Researcher: The target is ribosomal protein L38e from Dikarya, possibly just one domain of it. The site spans helices, strands and loops, and the binder is an antibody Fv.

Target: MPQEVSDIKTFIEICRRKDASSARIKKNRATHQTKFKVRCKRYLYTLVLKDSDKAEKLRQSLPPNLTIAETPKKNAKGKRVAKTT

Starting design: VH: EVQLVESGGGLVQPGRSLRLSCTASGFPFPVPWVSWVRQAPGKGLEWVAEILTNMIDLHTEYAESVKGRFTISRDDSKSIVYLQMNSLRTEDTALYYCTRFTRIKPKGETTWYAAIAVWGKGTTVTVSS VL: DIQMTQSPSSVSASVGDRVTITCRASQSIGNKLNWYQQKPGKAPKLLIYAASNLESGVPSRFSGSGSGTDFTLTISSLQPEDFASYFCQQTSTYPYTFGGGTKVEME

Predicted structure:
Amino acid sequence: MPQEVSDIKTFIEICRRKDASSARIKKNRATHQTKFKVRCKRYLYTLVLKDSDKAEKLRQSLPPNLTIAETPKKNAKGKRVAKTT
Amino acid sequence: EVQLVESGGGLVQPGRSLRLSCTASGFPFPVPWVSWVRQAPGKGLEWVAEILTNMIDLHTEYAESVKGRFTISRDDSKSIVYLQMNSLRTEDTALYYCTRFTRIKPKGETTWYAAIAVWGKGTTVTVSS
Amino acid sequence: DIQMTQSPSSVSASVGDRVTITCRASQSIGNKLNWYQQKPGKAPKLLIYAASNLESGVPSRFSGSGSGTDFTLTISSLQPEDFASYFCQQTSTYPYTFGGGTKVEME
Repeated sequence: MPQEVSDIKTFIEICRRKDASSARIKKNRATHQTKFKVRCKRYLYTLVLKDSDKAEKLRQSLPPNLTIAETPKKNAKGKRVAKTT
Repeated sequence: EVQLVESGGGLVQPGRSLRLSCTASGFPFPVPWVSWVRQAPGKGLEWVAEILTNMIDLHTEYAESVKGRFTISRDDSKSIVYLQMNSLRTEDTALYYCTRFTRIKPKGETTWYAAIAVWGKGTTVTVSS
Repeated sequence: DIQMTQSPSSVSASVGDRVTITCRASQSIGNKLNWYQQKPGKAPKLLIYAASNLESGVPSRFSGSGSGTDFTLTISSLQPEDFASYFCQQTSTYPYTFGGGTKVEME
């Protein structure tokens, strides 16, 4: 069942739980909202951010135990390099 | 290019303290994840400690073997991560690597995975009486 | 903690040989397993991430397979530069533990 979380710190704490396995990030270009979803054993926790700078910082701060899935942008042209961030 | 350089290793007696430094260059600072990994002579690799960026959340983790004795910290103005090692024991003798976890996406996939893609050259700590 | 058991601890091989190294996790880690190569006197280097994906610049003679608890690193035709130690690492659960290593030596 989805659980919305309004606080970045709380969301990061959930991401560090032993039962957290994967995260999904989806950006809505029309609204500029970025949704972060973390899958735990019982719940799917969701954080919505409107600030793109905060969203990028959160993306960079997610712990190594999570795999992160991102929805490709509508236009996936441009150079794509799998490299450190 | 991304580089991590360790310093501060040396020979110390058991029970004493030593502070290691890891200087980061070649990428935007602060680096979100920095970890220390050690390798005892002729042995395998042991994860020791990590620190996450303090811009969103300050978080540190320690291996049980060093918890309470080692402290990891960072000084973003100098692009340095520190490992303070107190109450050193002979079993802490090792080559200490500064490392960075990186997210990597396989070609044709939408999922990013974590791995240690950047390693320093290491700094040697010898603890003996 | 998740224990990572590597076998064998060493293997003697010749150039051209097929070398297989195994890594077993004490509990399921999905595909969250990385392989590193370490030459004497050097820092480890990432070879394979997420069980089976080659890092950029790694020769195609290296391959990884497995999921859950049992994982394999294979070198299809050993080259002189491949004599080294190899380590697996799990990233499923803190602490992100390493296997004990496998030393591949010239016969």

How do they meet?

Modeller: The structures and all effects on binding are computed predictions, not measurements. Numbering is sequential along each chain, with no antibody scheme. Binder residues carry VH or VL, and the rest are the target's.

In the target loop from L62 to L66, P64 is surrounded by VH W33, VH F101, VH A114 and VL Y96, while VH R103 and VL K32 hydrogen-bond to the loop's backbone. Further along, VH W112 and VH T110 pair backbone to backbone with I68 and E70. On the helices, VH M55 meets K57 and VH H59 meets R16.

Researcher: What happens with VH K105I + VH A117R + VH V118T + VL Y96L?

Modeller: Computed binding is about unchanged, so the starting design stays. The VH positions have no lasting target contact before or after. Leucine at VL 96 gives up tyrosine's contact with P64 and its hydrogen bond to N65. VL S92 and VL Y94 pick up N65 instead, which may compensate.

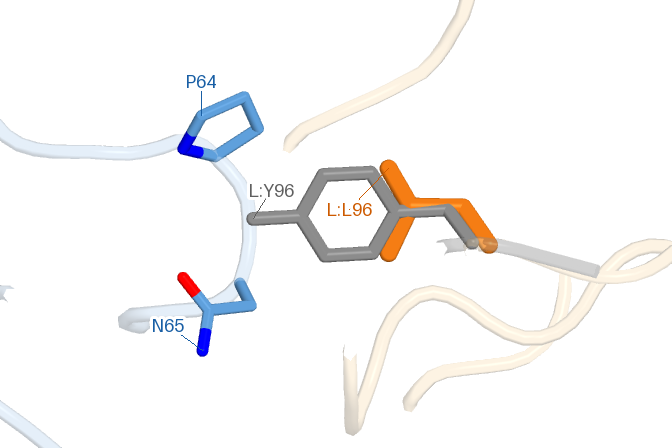
VL Y96L beside P64 and N65, with the old side chain gray, the new one orange and target residues blue. The close-ups each come from a single predicted structure, whose polar contacts are dashed; a bond that most other predictions lack is treated as absent in the text.

Researcher: And VH W33F, in CDR-H1?

Modeller: This mutant is more likely to bind, by the model, and becomes the best design so far. Tryptophan lies against P63 and P64, whereas phenylalanine keeps P64, and VH I56 now reaches K9. The smaller ring may let the neighbouring loops settle more comfortably against the target.

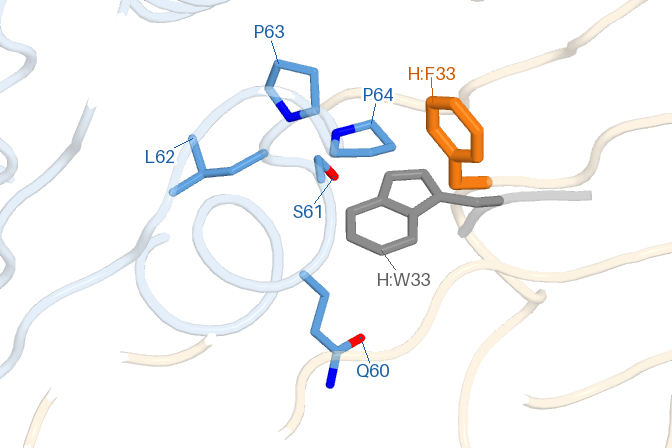
VH W33F with the target stretch from Q60 to P64.

Researcher: On that design, what about VH V31T + VH T53P + VH M55F + VH W112Y?

Modeller: Computed binding goes up, and all four edits carry forward. At VH 55 in CDR-H2, phenylalanine keeps methionine's contacts with I8, K54 and K57 and adds I12 and L58. A flat, nonpolar ring plausibly suits these aliphatic side chains and lysine stems, though its contribution isn't isolated. Proline at VH 53 loses a backbone hydrogen bond to S61, VH Y112 retains the backbone pairing with I68, and VH 31 stays out of steady contact.

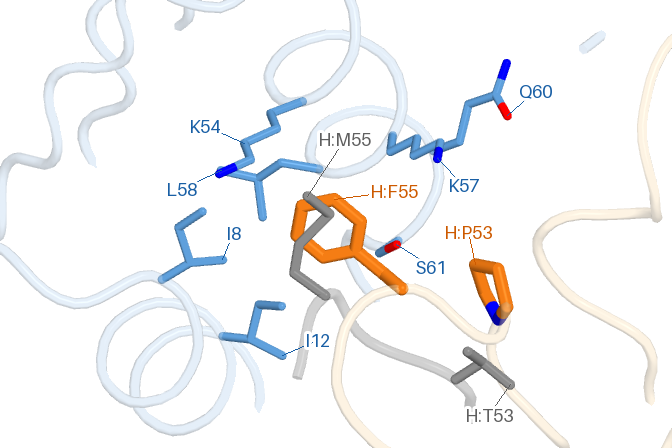
VH M55F + VH T53P among I8, I12, K54, K57, L58 and S61.

Researcher: How does VH P32S + VH F55M + VH K107P + VL Y96W fare?

Modeller: It is far inferior by the score and is dropped. Methionine at VH 55 no longer reaches I12 or K54, and serine at VH 32 lets go of Q60. Tryptophan at VL 96 touches P64 and N65 but lacks tyrosine's hydrogen bond. VH 107 has no regular contact either way. Any of these losses could contribute.

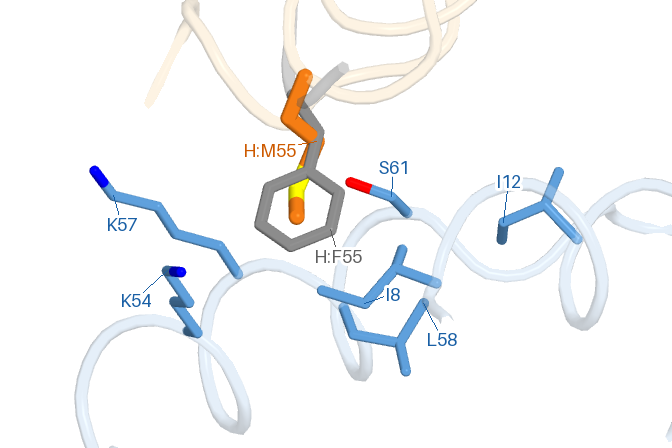
VH F55M with I8, I12, K54, K57 and L58.

Researcher: What does VH R100N do alone?

Modeller: It leaves computed binding much the same and isn't kept. Neither side chain at this CDR-H3 position holds on to the target, which may be why removing the charge matters little. Elsewhere, VH L52 loses contact with R16.

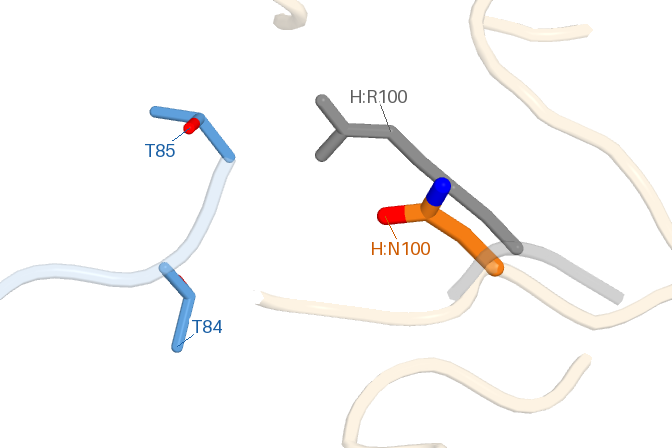
VH R100N with T84 and T85.

Researcher: And VL T93Y, in CDR-L3?

Modeller: It is about equal by the score, so the best design so far stands. Threonine only grazes K18 and N65, and the larger tyrosine merely brushes K18. VH E50 gains a salt bridge to R16 while VH T110 leaves P72, with no evident net benefit.

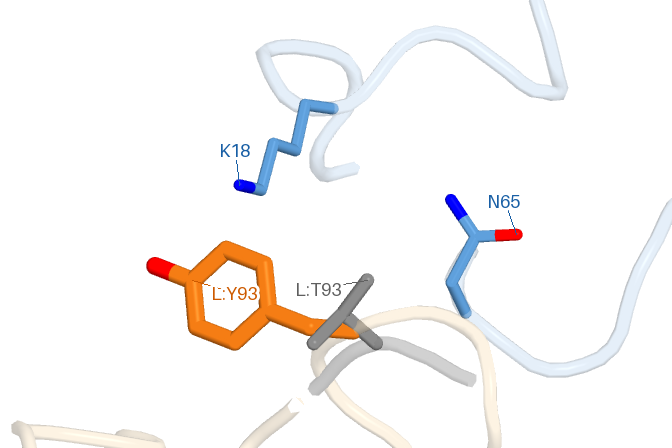
VL T93Y near K18 and N65.

Researcher: What about VH I104K + VH T110V + VH A114E + VL T93W?

Modeller: This mutant is predicted to destabilize the complex greatly and is set aside. The tryptophan spreads over R16, R17, K18 and N65, but the pose shifts. VH D57 trades its salt bridge with K9 for one with R16, and VH H59 loses its hydrogen bond to R16. Glutamate at VH 114 puts a charge against the nonpolar P64 ring, a possible cost. VH V110 keeps threonine's contacts, and VH 104 remains uninvolved.

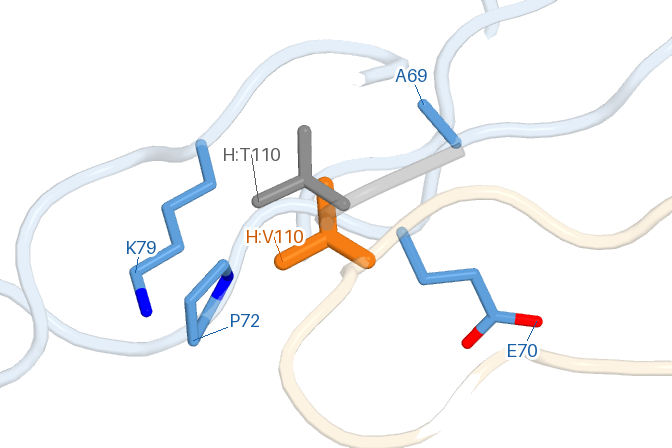
VH T110V with A69, E70, P72 and K79.

Researcher: And VH P32S + VH I56N + VH F101M + VH K107P?

Modeller: Computed binding goes down, so none is kept. At VH 56, isoleucine's contacts with I8 and K9 give way to asparagine touching I12 and hydrogen-bonding to R16 and the S61 backbone. Those bonds may not repay the losses: VH S32 leaves Q60, VH D57 loses its K9 salt bridge, and VH H59 its R16 hydrogen bond. VH M101 still meets P64, and VH 107 stays clear.

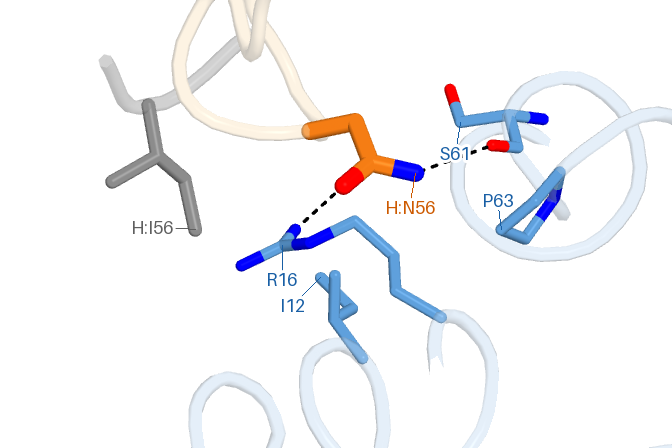
VH I56N with I12, R16, S61 and P63, the old binder overlaid on the new pose.

Researcher: What comes of VH F33E + VH D57G + VH K105R + VH T110N?

Modeller: It is superior by the score and becomes the best design so far. Arginine at VH 105 reaches P72, where lysine had no steady partner. Asparagine at VH 110 releases P72 but keeps the backbone bond to E70. Glutamate at VH 33 touches only P64, whereas phenylalanine in the preceding design covers S61 through P64, and glycine at VH 57 gives up the K9 salt bridge. With so much lost, the contacts don't readily explain the gain.

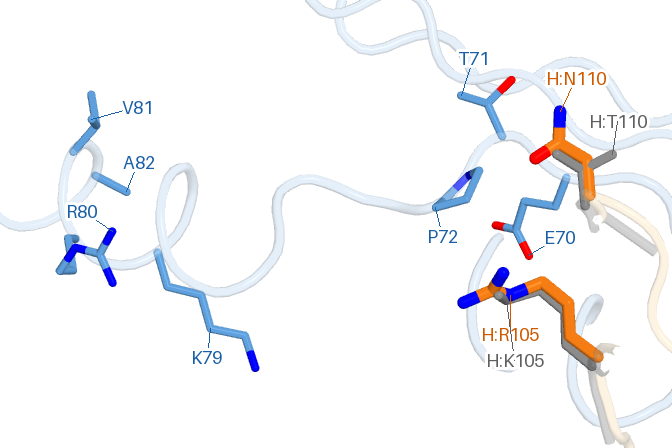
VH T110N + VH K105R with E70 to P72 and K79 to A82.

Researcher: From there, what about VH P53L + VH I56L + VH F101L + VL Y96F?

Modeller: It is much less likely to bind, by the model, and is dropped. Phenylalanine at VL 96 stays against P64 and N65 but has no hydroxyl to bond with N65. VH L101 still meets P64, without an aromatic face. VH L53 only skims S61, where proline rested, and VH L56 trades I8 for K9 while keeping I12. Several edits look conservative, and their costs can't be separated here.

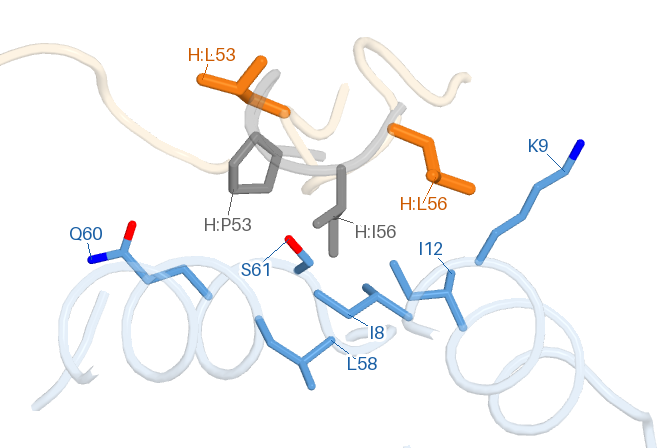
VH I56L + VH P53L with I8, K9, I12, L58, Q60 and S61.

Researcher: And VH F101M by itself?

Modeller: Computed binding goes down sharply, so phenylalanine stays. Methionine still touches P64, but the pose moves. VH R103 loses its bond to the P63 backbone, VH P53 leaves S61 and VH F55 leaves K54, although VH R105 gains a salt bridge to E70. Aromatic rings stack well on proline, so I infer that this one positions the binder in a way a flexible chain doesn't.

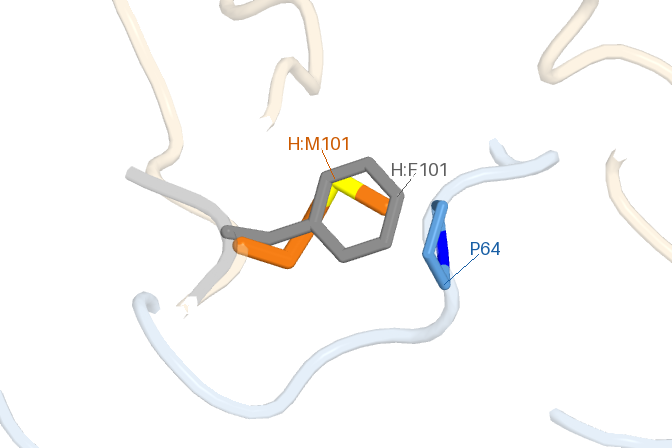
VH F101M at P64, the old binder overlaid on the new pose.

Researcher: What happens with VH I56F + VH R103I + VH Y112W + VH A114L?

Modeller: It is far inferior by the score and is discarded. The model cannot place this mutant reliably, so its contacts are unknown. Beforehand, VH I56 lies against I8 and I12, VH Y112 against I68, and VH A114 against P64. VH R103 donates hydrogen bonds to the backbone of L62, P63 and L66, which an isoleucine side chain cannot do. That loss and crowding from the larger residues are both possible causes.

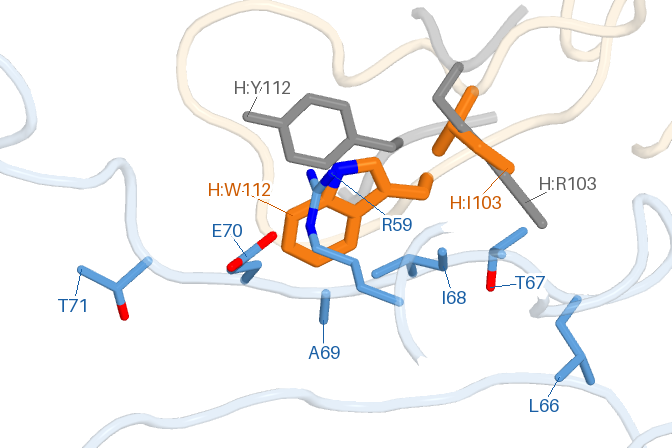
VH R103I + VH Y112W with R59 and L66 to T71, the mutant overlaid on the earlier design's pose.

Researcher: What about VH Y113D?

Modeller: It is predicted to destabilize the complex strongly, so tyrosine remains. Both residues lie against T67 on the target strand, and aspartate even adds a hydrogen bond to it, while VL Y96 sits less closely on N65. That bond probably cannot make up for losing the broad ring and partly stripping water from a carboxylate.

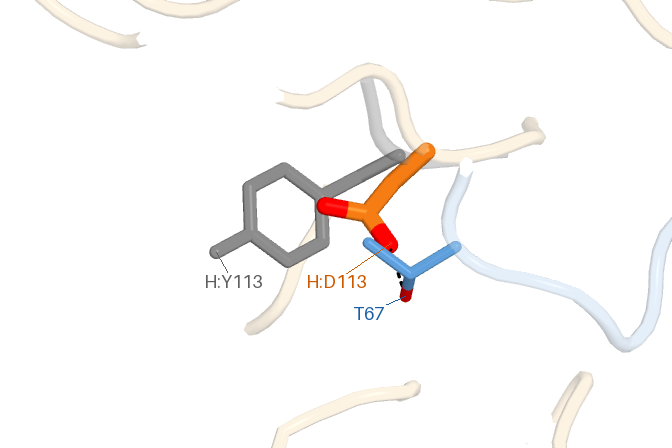
VH Y113D beside T67.

Researcher: And VH P53Q + VH F55Y + VL K32E + VL S92Q?

Modeller: Computed binding goes down steeply, and the mutant isn't kept. Tyrosine at VH 55 touches K57 and bonds to its backbone but abandons I8, K54 and L58. Glutamate at VL 32 rests against T67 and loses lysine's bonds to the S21 and N65 backbone, as expected when a donor becomes an acceptor. Either change could be costly. VH Q53 only grazes S61, and VL 92 remains marginal at N65.

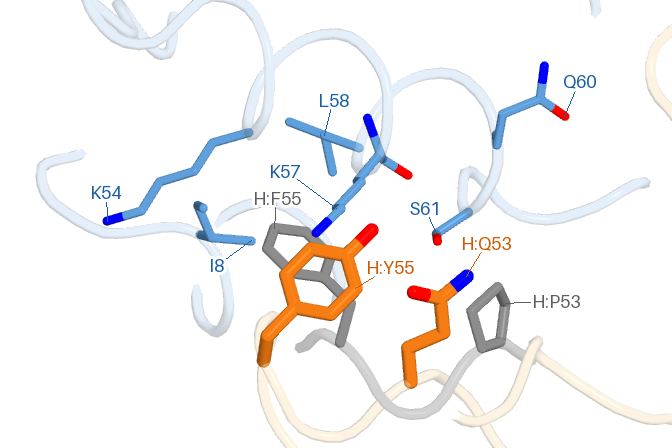
VH F55Y + VH P53Q with I8, K54, K57, L58, Q60 and S61.

Researcher: How does VH A114W do?

Modeller: It is far less likely to bind, by the model, so alanine stays. Alanine touches just P64. Tryptophan adds P63 and I68 and bonds to the backbone of P63 and L66, but VH R103 loses its bonds to L62 and P63 and ends up near the like-charged R59. The large ring appears to compete with the arginine for the same loop.

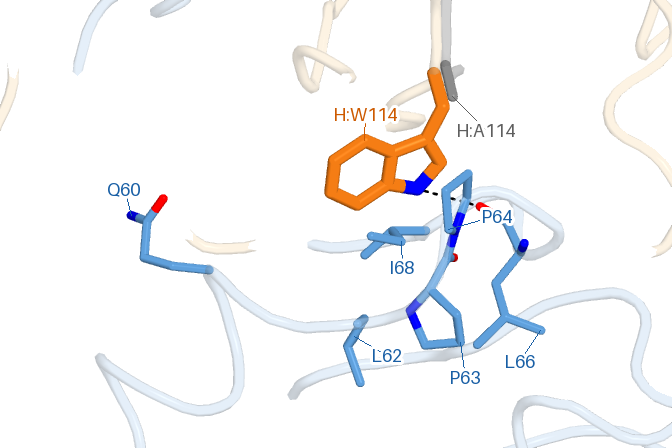
VH A114W with Q60, L62, P63, P64, L66 and I68.

Researcher: What about VH E33R + VH T111I + VL T91R + VL Y96W?

Modeller: It is greatly inferior by the score and is set aside. The pose shifts, and arginine at VH 33, while keeping P64 and bonding to the S61 backbone, sits near R16, where repulsion is plausible. VL W96 loses the hydrogen bond to N65. VH I111 and VL R91 turn glancing contacts into closer ones with A69 and P64 respectively, apparently without compensating.

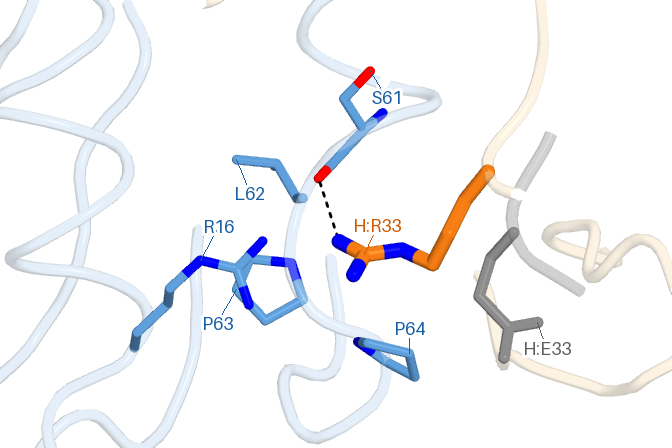
VH E33R with R16 and S61 to P64.

Researcher: And VL Y96W alone?

Modeller: Computed binding goes down a long way, so tyrosine is retained. Tryptophan still covers P64 and N65, but the N65 hydrogen bond disappears, and VH P53 and VH F55 lose S61 and K54 respectively. The earlier mutant with leucine here also lacked that bond yet held level, in a different background. Tryptophan's bulk may therefore matter more than the missing bond.

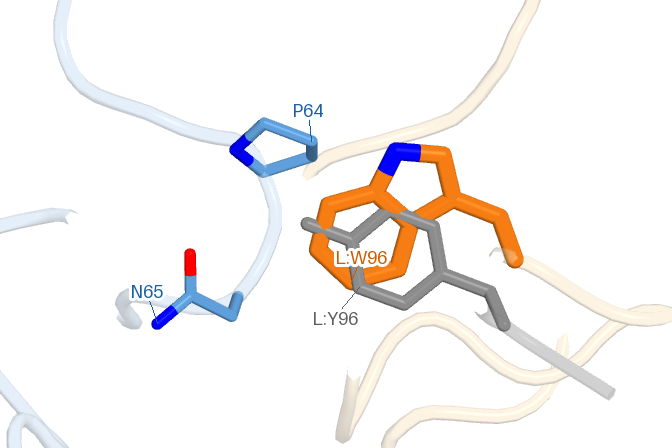
VL Y96W beside P64 and N65.

Researcher: What does VH F55W + VH R105L + VH N110S + VH Y112A do?

Modeller: It is predicted to destabilize the complex severely and is dropped. Tryptophan at VH 55 keeps K57 and L58 but loses I8 and K54. VH L105 leaves P72 and only brushes A82 and T84. VH S110 and VH A112 preserve the backbone bonds to E70 and I68, though alanine no longer rests against I68. Backbone pairing seems insufficient without the surrounding side-chain fit.

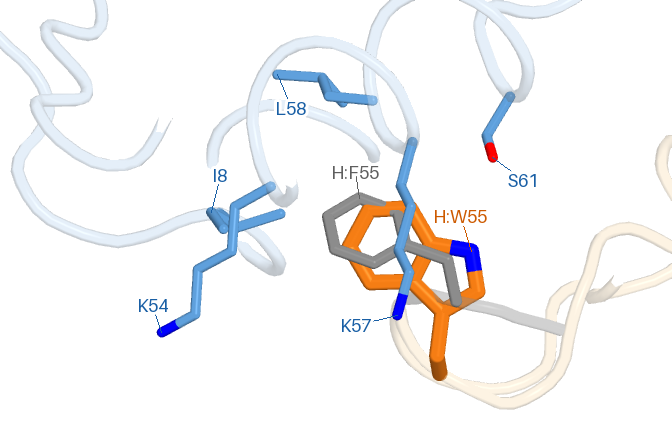
VH F55W with I8, K54, K57, L58 and S61.

Researcher: Which design is best overall?

Modeller: The one carrying VH V31T + VH W33E + VH T53P + VH M55F + VH D57G + VH K105R + VH T110N + VH W112Y, with VL unchanged. By the model, it is far more likely to bind than the start, and its interface is confidently predicted.

Final design: VH: EVQLVESGGGLVQPGRSLRLSCTASGFPFPTPEVSWVRQAPGKGLEWVAEILPNFIGLHTEYAESVKGRFTISRDDSKSIVYLQMNSLRTEDTALYYCTRFTRIRPKGENTYYAAIAVWGKGTTVTVSS VL: DIQMTQSPSSVSASVGDRVTITCRASQSIGNKLNWYQQKPGKAPKLLIYAASNLESGVPSRFSGSGSGTDFTLTISSLQPEDFASYFCQQTSTYPYTFGGGTKVEME

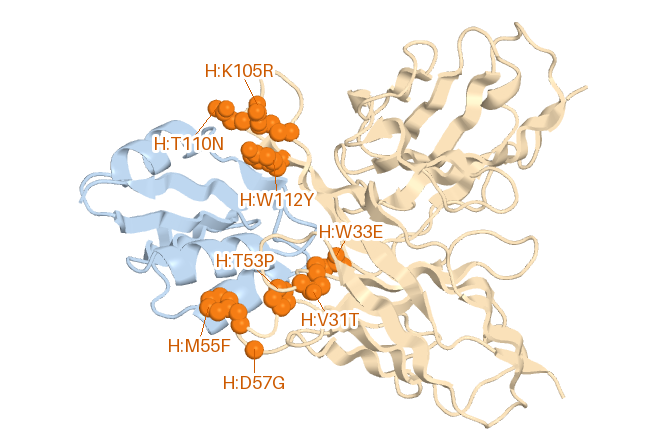
The whole final complex, with the target pale blue, the binder pale orange and side chains that differ from the start as orange spheres.

Researcher: So what does this target want from a binder?

Modeller: The predictions favor a closely fitted enclosure for P64 and N65, with aromatic VH F101, small VH A114 and tyrosine at VL 96, plus the ring of VH Y113 over T67. Single edits support each of these. They also favor phenylalanine over tryptophan at VH 33, where the best design's glutamate arrives only in company.

Grouped edits suggest, less firmly, nonpolar VH F55 and VH I56 against the helical patch around I8, I12 and L58, and the donors VH R103 and VL K32 facing the target's backbone. The best design also keeps VH 110 and VH 112 paired with E70 and I68, with VH R105 against P72.

The predictions argue against tryptophan at VH 114 or VL 96, methionine at VH 101 and aspartate at VH 113. More tentatively, they discourage a larger or more polar ring at VH 55 and a positive charge at VH 33, near R16. A new hydrogen bond or contact tends not to raise computed binding when it disturbs the fit already there.